Minibinder variants against a bacterial STAS domain-containing protein

The starting design was a 63-residue minibinder that paired its strand with the N-terminal strand of a bacterial STAS domain-containing protein and laid three helices against the neighbouring helical surface.

Target sequence: MKFTIDKHEKYVIIQPHVELLDGDSAPKIKLEFLLRNSGGQRNIVFDLSHVKDADSSGLRTGLLAHRLCKAAGGVFILACANQRIKNLISVCKLDGVLTVAPNTAEAEDLIFSKELEKDLRGATEEG

Starting design: NEPYKYKIYEGYNRRTARKAVRRLLSKPQGRETARRLLRSMGLYRPDMTVDDLEEALLDFILN

Predicted structure:
């Protein structure tokens, strides 16, 4: 399995070169998420532009990444997810957990917006 | 040259994953990442050894 890693000032883009995101690819991707997060990257964009389909094992890689980023005070965003992947997120009831953006540029804007939205949501929730 | 890098993983079994996790945990930043993850999930204990962190990370990676 091959993937591209692109470092930016405020985030890293991880792009797997697989058409099926499944249990065979999941351990390697999880390791990469751990490596990037441990290197100081708290904001991770998972670029799915090559990915045509996924199963529950593949989706769990995103859940791990979400937990890692959240624990580090950052965000995790799925970029370029197709409709099949969005449907899987919904079926697994993760659409309130996993964040999707149409492209990597909007993922950066969304990282910034999600941090602000979390602050505002926390301020508007009553005890 | 761009900051883009390609990575190719040769295996995905427990032995390969453990080797990679051990390399991660050999660095202070890796140990701190593991602790933060476990703490966010309510699974961290202050007396956890590096071996305990390794087993916990392996569980997340392989499951």
């Amino acid at each position: 399995m091959k993937f591209t890693i692109d470092k930016h000032e405020k985030y890293v883009i991880i792009q797997p070169h697989v058409e099926l995101l499944d249990g065979d690819s999941a351990p390697k991707i999880k390791l990469e998420f751990l490596l990037r997060n441990s290197g100081g990257q708290r904001n991770i964009v998972f670029d799915l532009s090559h990915v045509k389909d996924a199963d529950s094992s593949g989706l769990r890689t995103g859940l791990l990444a979400h937990r890692l980023c959240k624990a580090a005070g950052g965000v995790f965003i799925l970029a370029c997810a197709n409709q099949r992947i969005k449907n899987l997120i919904s079926v697994c009831k993760l659409d309130g957990v996993l964040t999707v953006a149409p492209n990597t540029a909007e993922a950066e804007d969304l990282i910034f917006s999600k941090e602000l939205e979390k602050d505002l949501r926390g301020a508007t929730e009553e005890g | 040259n761009e900051p883009y890098k390609y990575k190719i993983y040769e295996g995905y079994n427990r032995r390969t994953a453990r080797k990679a996790v051990r390399r991660l945990l050999s660095k202070p930043q890796g140990r701190e990442t593991a602790r933060r993850l476990l703490r966010s999930m309510g699974l961290y204990r202050p007396d956890m050894t590096v071996d305990d962190l390794e087993e916990a990370l392996l569980d997340f990676i392989l499951n």

Binder K5, K7 and Y9 formed backbone hydrogen bonds with target I5, F3 and M1. Binder Y12, A20, L57 and I61 covered target P27, K28, L31 and L34, while binder L37 and M41 rested on target L64, R67 and L68. All structures and effects on binding described here were computed, not measured. Each design was built on the best one so far, called the baseline, and compared with it.

Design 1. Y6E and K7R together were predicted to be beneficial for binding. Binder Y6 had rested on target K2 and H17, whereas E6 only grazed target K2 and F3. R7 kept the backbone bond to target F3 but lost the lysine's packing and its salt bridge to target E32. These thinner contacts did not explain the gain. Both substitutions entered the baseline.

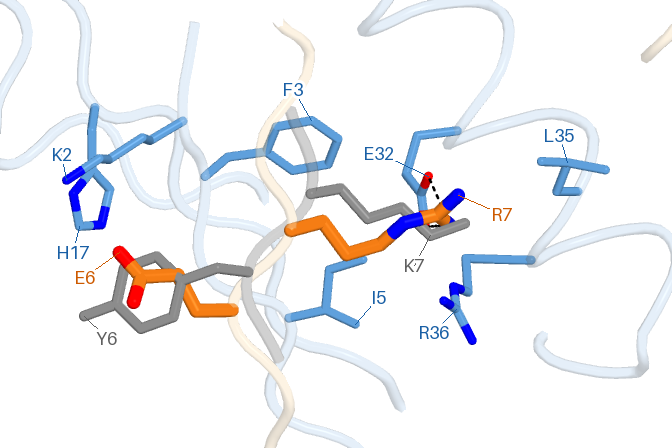
K7R and Y6E near target K2, F3, I5, H17, E32 and R36, with old side chains gray, new ones orange and target residues blue. The close-ups each come from a single predicted structure, whose polar contacts are dashed; the discussion ignores those that don't recur across predictions.

Design 2. The P3H, G11W and T33Y variant was expected to bind less strongly. Neither H3 nor W11 settled against the target. Y33 reached beyond target S38 to L34 and N37, but its helix neighbours, binder R36, L37 and M41, lost their packing on target A71, L64 and R67. The bulky ring may have displaced that helix, although it was not tested alone. The baseline was kept.

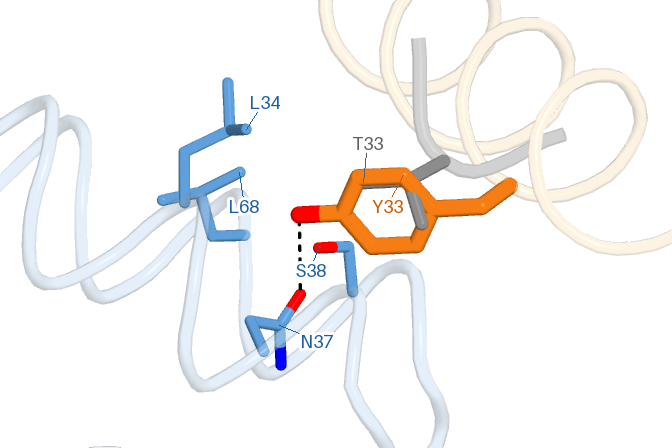
T33Y with target L34, N37, S38 and L68.

Design 3. Grafting F60H onto the baseline greatly loosened its predicted grip. Binder F60 had made a backbone hydrogen bond to target K30, and the variant could not be placed reliably on the target. Histidine can make the same bond, so its greater polarity was the likelier problem. F60 was retained.

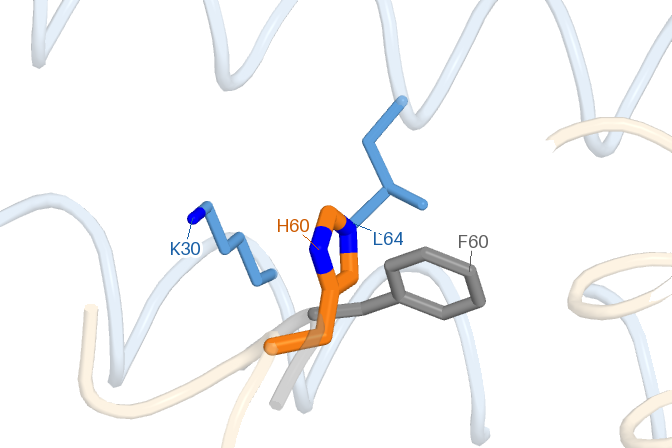
F60H with target K30 and L64.

Design 4. For E10D, the predicted outcome was a gain of affinity. Binder E10, in a loop, had brushed target K28, and the shorter aspartate made no lasting contact. Elsewhere, binder L62 came to rest on target P27, so the benefit may have been indirect. D10 was carried forward.

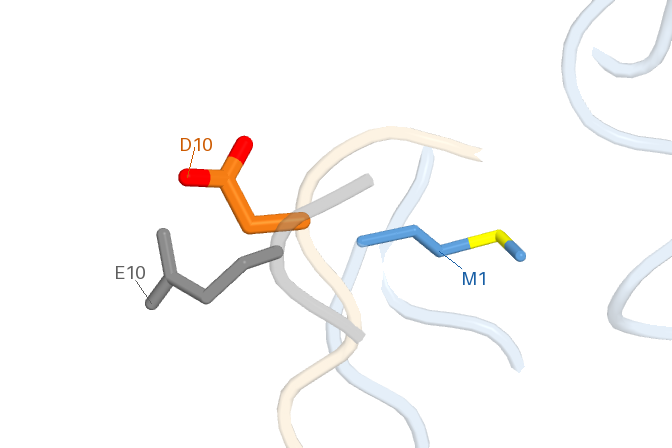
E10D with target M1.

Design 5. Q29Y and N63W left the binder holding the target far less tightly in the prediction. Binder Q29 had only skimmed target S38, and N63 target K30 and R60. The variant had no dependable binding position, and those faint contacts explained little of the loss. Neither substitution was kept.

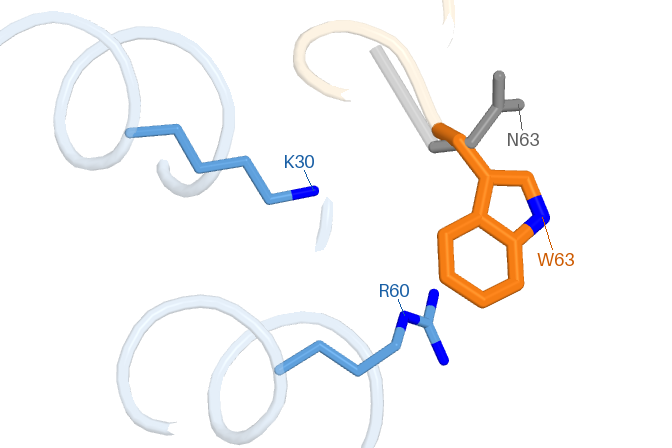
N63W with target K30 and R60.

Design 6. A17M was predicted to be roughly neutral for binding. Alanine had just reached target L31, while methionine lay against target P27 and K28. The added contact brought no clear advantage, and the baseline stood.

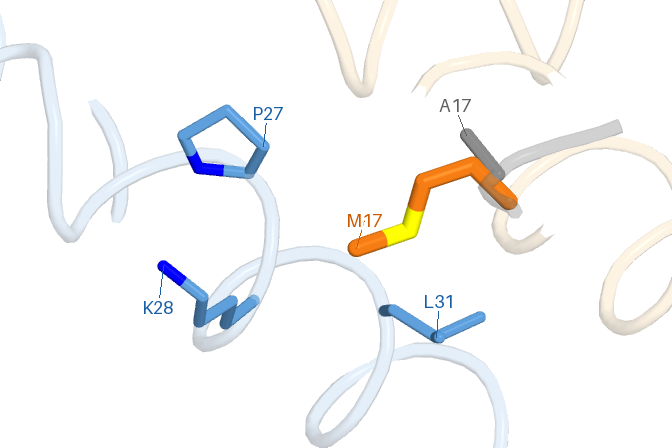
A17M with target P27, K28 and L31.

Design 7. The A17L and L24A variant was expected to bind much less strongly. Binder A17 had grazed target L31 and L24 had leaned on target L35, but no reliable complex emerged after the change. Since position 17 had tolerated methionine, the loss of hydrophobic bulk at 24 was the more plausible cause, though it was not isolated. Both were dropped.

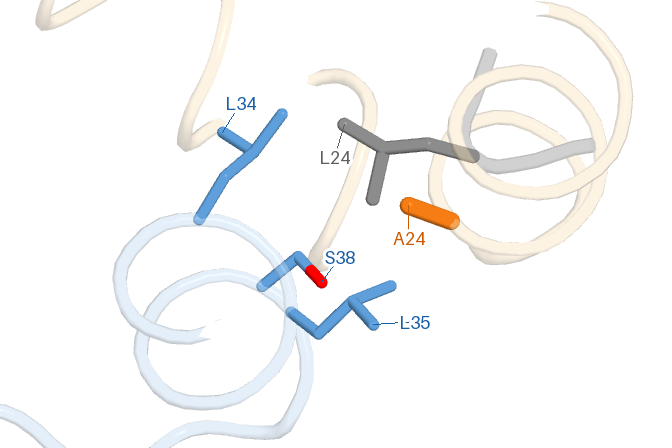
L24A with target L34, L35 and S38.

Design 8. Adding R7H and Q29N to the baseline left its modelled grip about the same. In this baseline, binder R7 bonded to the backbone of target F3 and formed a salt bridge with target E32, but sat near the like charge of target R36. The binder shifted, H7 held no stable contact, and N29 touched target S38 as lightly as Q29 had. Lost attraction and relieved repulsion may have cancelled. The baseline was unchanged.

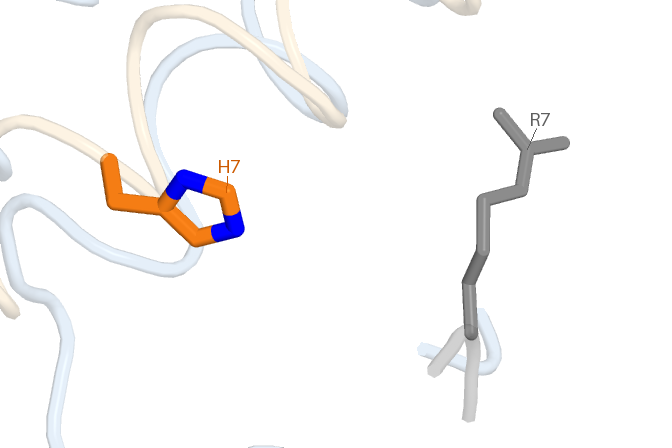
R7H, with the old binder laid onto the new pose and no target residue near enough to draw.

Design 9. For Y9D, Q29H and I61Y, the predicted outcome was a large loss of affinity. Binder Y9 had paired with the backbone of target M1, Q29 had skimmed target S38, and I61 had nestled among target P27, L31 and L34. The variant found no convincing placement. An acid near target E32 or an oversized ring at binder position 61 could each have been responsible. None was retained.

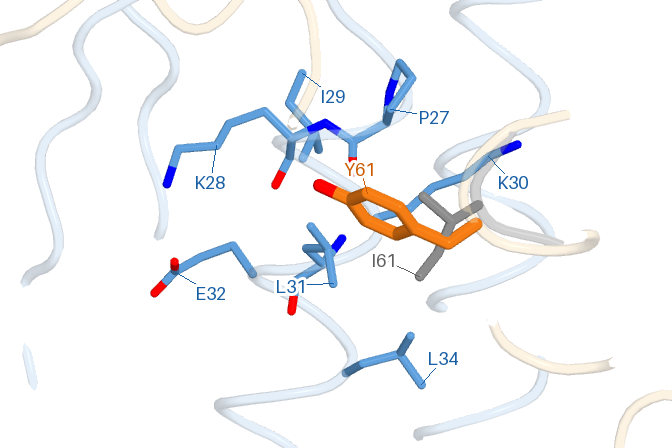
I61Y laid onto the earlier design's pose, with target P27 through E32 and L34.

Design 10. R7V and L24I were computed to leave the binder attached more tightly. V7 lay against target K2, giving up the arginine's bonds to target F3 and E32 but also removing a positive charge near target R36. I24 extended the packing from target L35 to L34, and binder Y4 gained hydrogen bonds to target R36 and the backbone of target K7. Valine's preference for strands and the wider hydrophobic contact may both have helped. The pair joined the baseline.

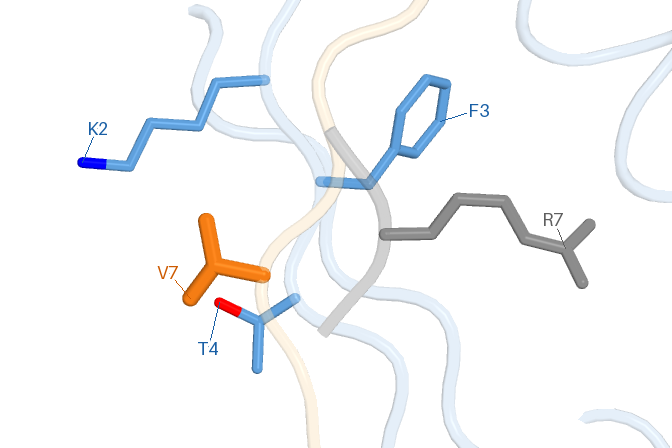
R7V with target K2, F3 and T4, the old binder laid onto the new pose.

Design 11. M41Q was predicted to be severely detrimental to binding. Binder M41 had lain against target R67, and with glutamine the complex became uncertain. The two side chains are similar in length, which suggested that the site needed a nonpolar partner for the arginine's hydrocarbon stem. M41 stayed.

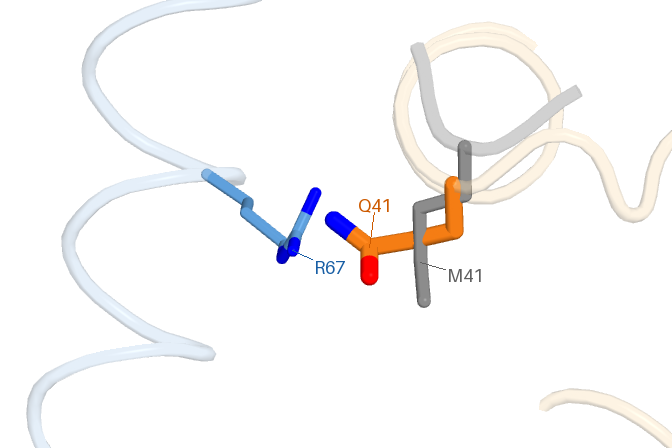
M41Q laid onto the earlier design's pose, with target R67.

Design 12. The K5G, I24M and F60I variant was expected to bind more strongly. G5 exchanged the lysine's contacts with target T4 and D6 for a backbone bond to target I5. M24 kept target L34 and L35 and reached S38, while I60 kept the backbone bond to target K30 and added packing on L64. Binder S40 also gained a backbone bond to target R67. The credit could not be divided, and all three were carried forward.

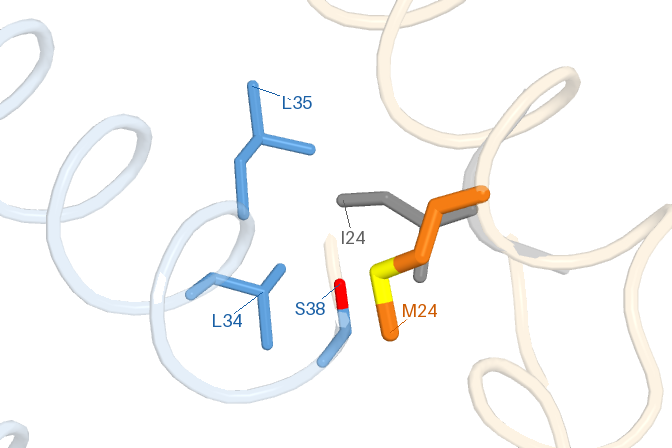
I24M with target L34, L35 and S38.

Design 13. Introducing Q29L, M41R and I61D sharply weakened the baseline's predicted grip. Binder Q29 had hydrogen-bonded to the backbone of target S38, M41 had met target R67, and I61 had covered target P27, L31 and L34. No trustworthy arrangement remained. Placing arginine against arginine and an acid on a hydrophobic patch were both plausible causes. The baseline was kept.

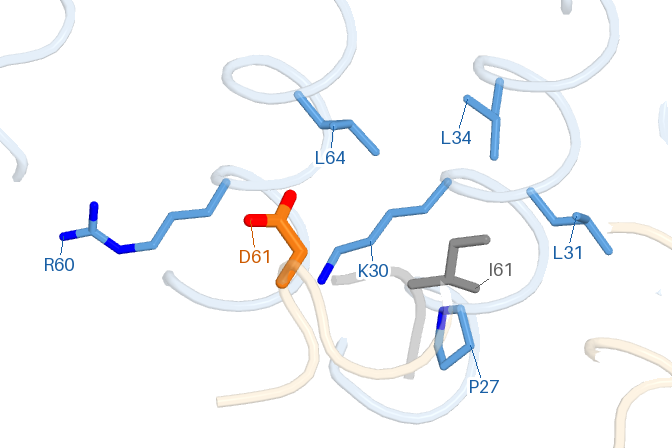
I61D laid onto the earlier design's pose, with target P27, K30, L31, L34, R60 and L64.

Design 14. For E6Q, Y12E and M24G, the prediction was a steep fall in affinity. The binder shifted, and Q6 met target T4 and D6 in place of the salt bridge that E6 had by then formed with target K2. E12 left target P27, K28 and L31 for L35, and G24 only brushed target S38. Binder Y4 and G5 found contacts farther along the target chain, but A20 lost target L31 and Q29 lost target S38. Stripping hydrophobic cover from that helix probably contributed. All three were dropped.

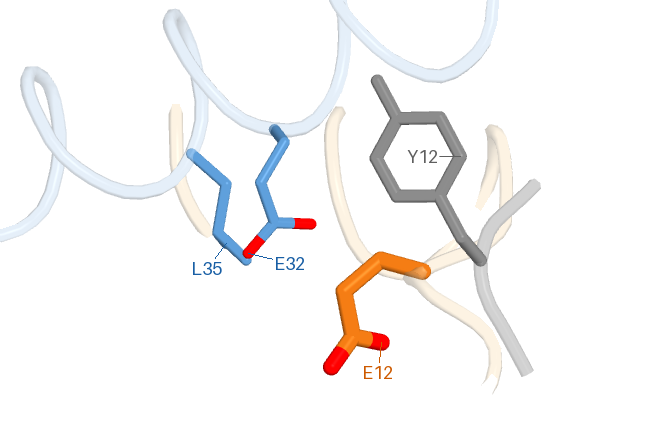
Y12E with target E32 and L35, the old binder laid onto the new pose.

Design 15. E2P was computed to leave the binder holding about as tightly. Binder E2 had no persistent contact, and P2 just reached target K7. Binder P3 gained a backbone bond to that lysine and Y9 met target L31, without evident benefit. E2 remained in the baseline.

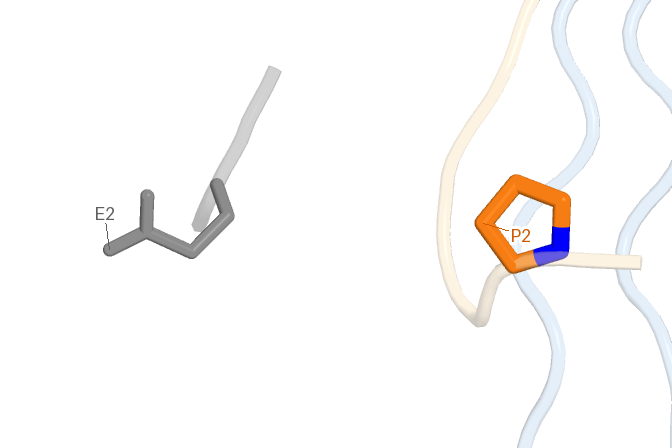
E2P, with the old binder laid onto the new pose and no target residue near enough to draw.

Design 16. Y12F was predicted to be beneficial for binding. Both rings sat on target P27, K28 and L31, so this largely nonpolar surface may have preferred a ring without a hydroxyl. Binder Y9 gained packing on target L31 and I61 a backbone bond to target K30, while Q29 lost its hydrogen bond to target S38. F12 was kept.

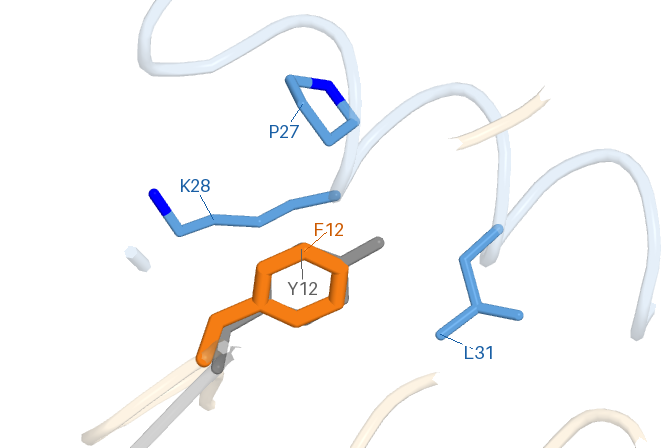
Y12F with target P27, K28 and L31.

Design 16 was the best overall: NEPYGEVIYDGFNRRTARKAVRRMLSKPQGRETARRLLRSMGLYRPDMTVDDLEEALLDIILN

It carried K5G, Y6E, K7V, E10D, Y12F, L24M and F60I, had a confidently modelled interface, and was predicted to bind far better than the starting design.

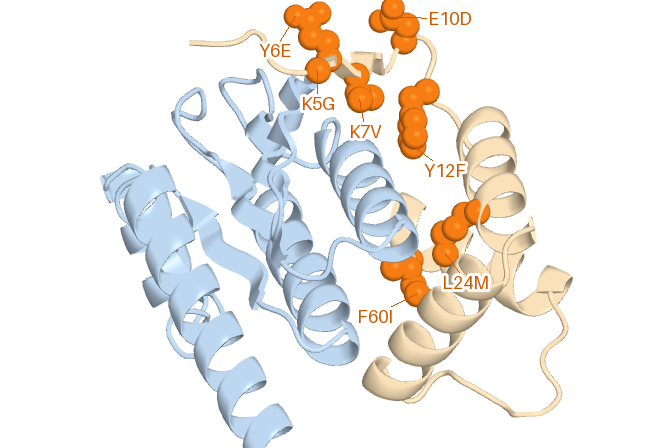
The final complex, with the target pale blue, the binder pale orange and side chains that differ from the start as orange spheres.

Overall, the predictions favored a binder strand paired through positions 5, 7 and 9 with target I5, F3 and M1. Glycine, valine and tyrosine served there, with binder E6 facing target K2, and no positive charge was needed at binder position 7. Over the target's helices they favored hydrophobic binder side chains: phenylalanine at 12 and isoleucine at 61 around target P27 and L31, methionine or isoleucine at 24 on target L34 and L35, methionine at 41 against target R67, and a nonpolar residue at 60 near target L64. Aspartate was preferred to glutamate at binder position 10, despite making no direct contact. The clearest things to avoid were polar replacements at binder positions 41 and 60. Shrinking 24, putting acids at 9, 12 or 61, and putting tyrosine at 33 or 61 were also disfavored, though only tested alongside other substitutions.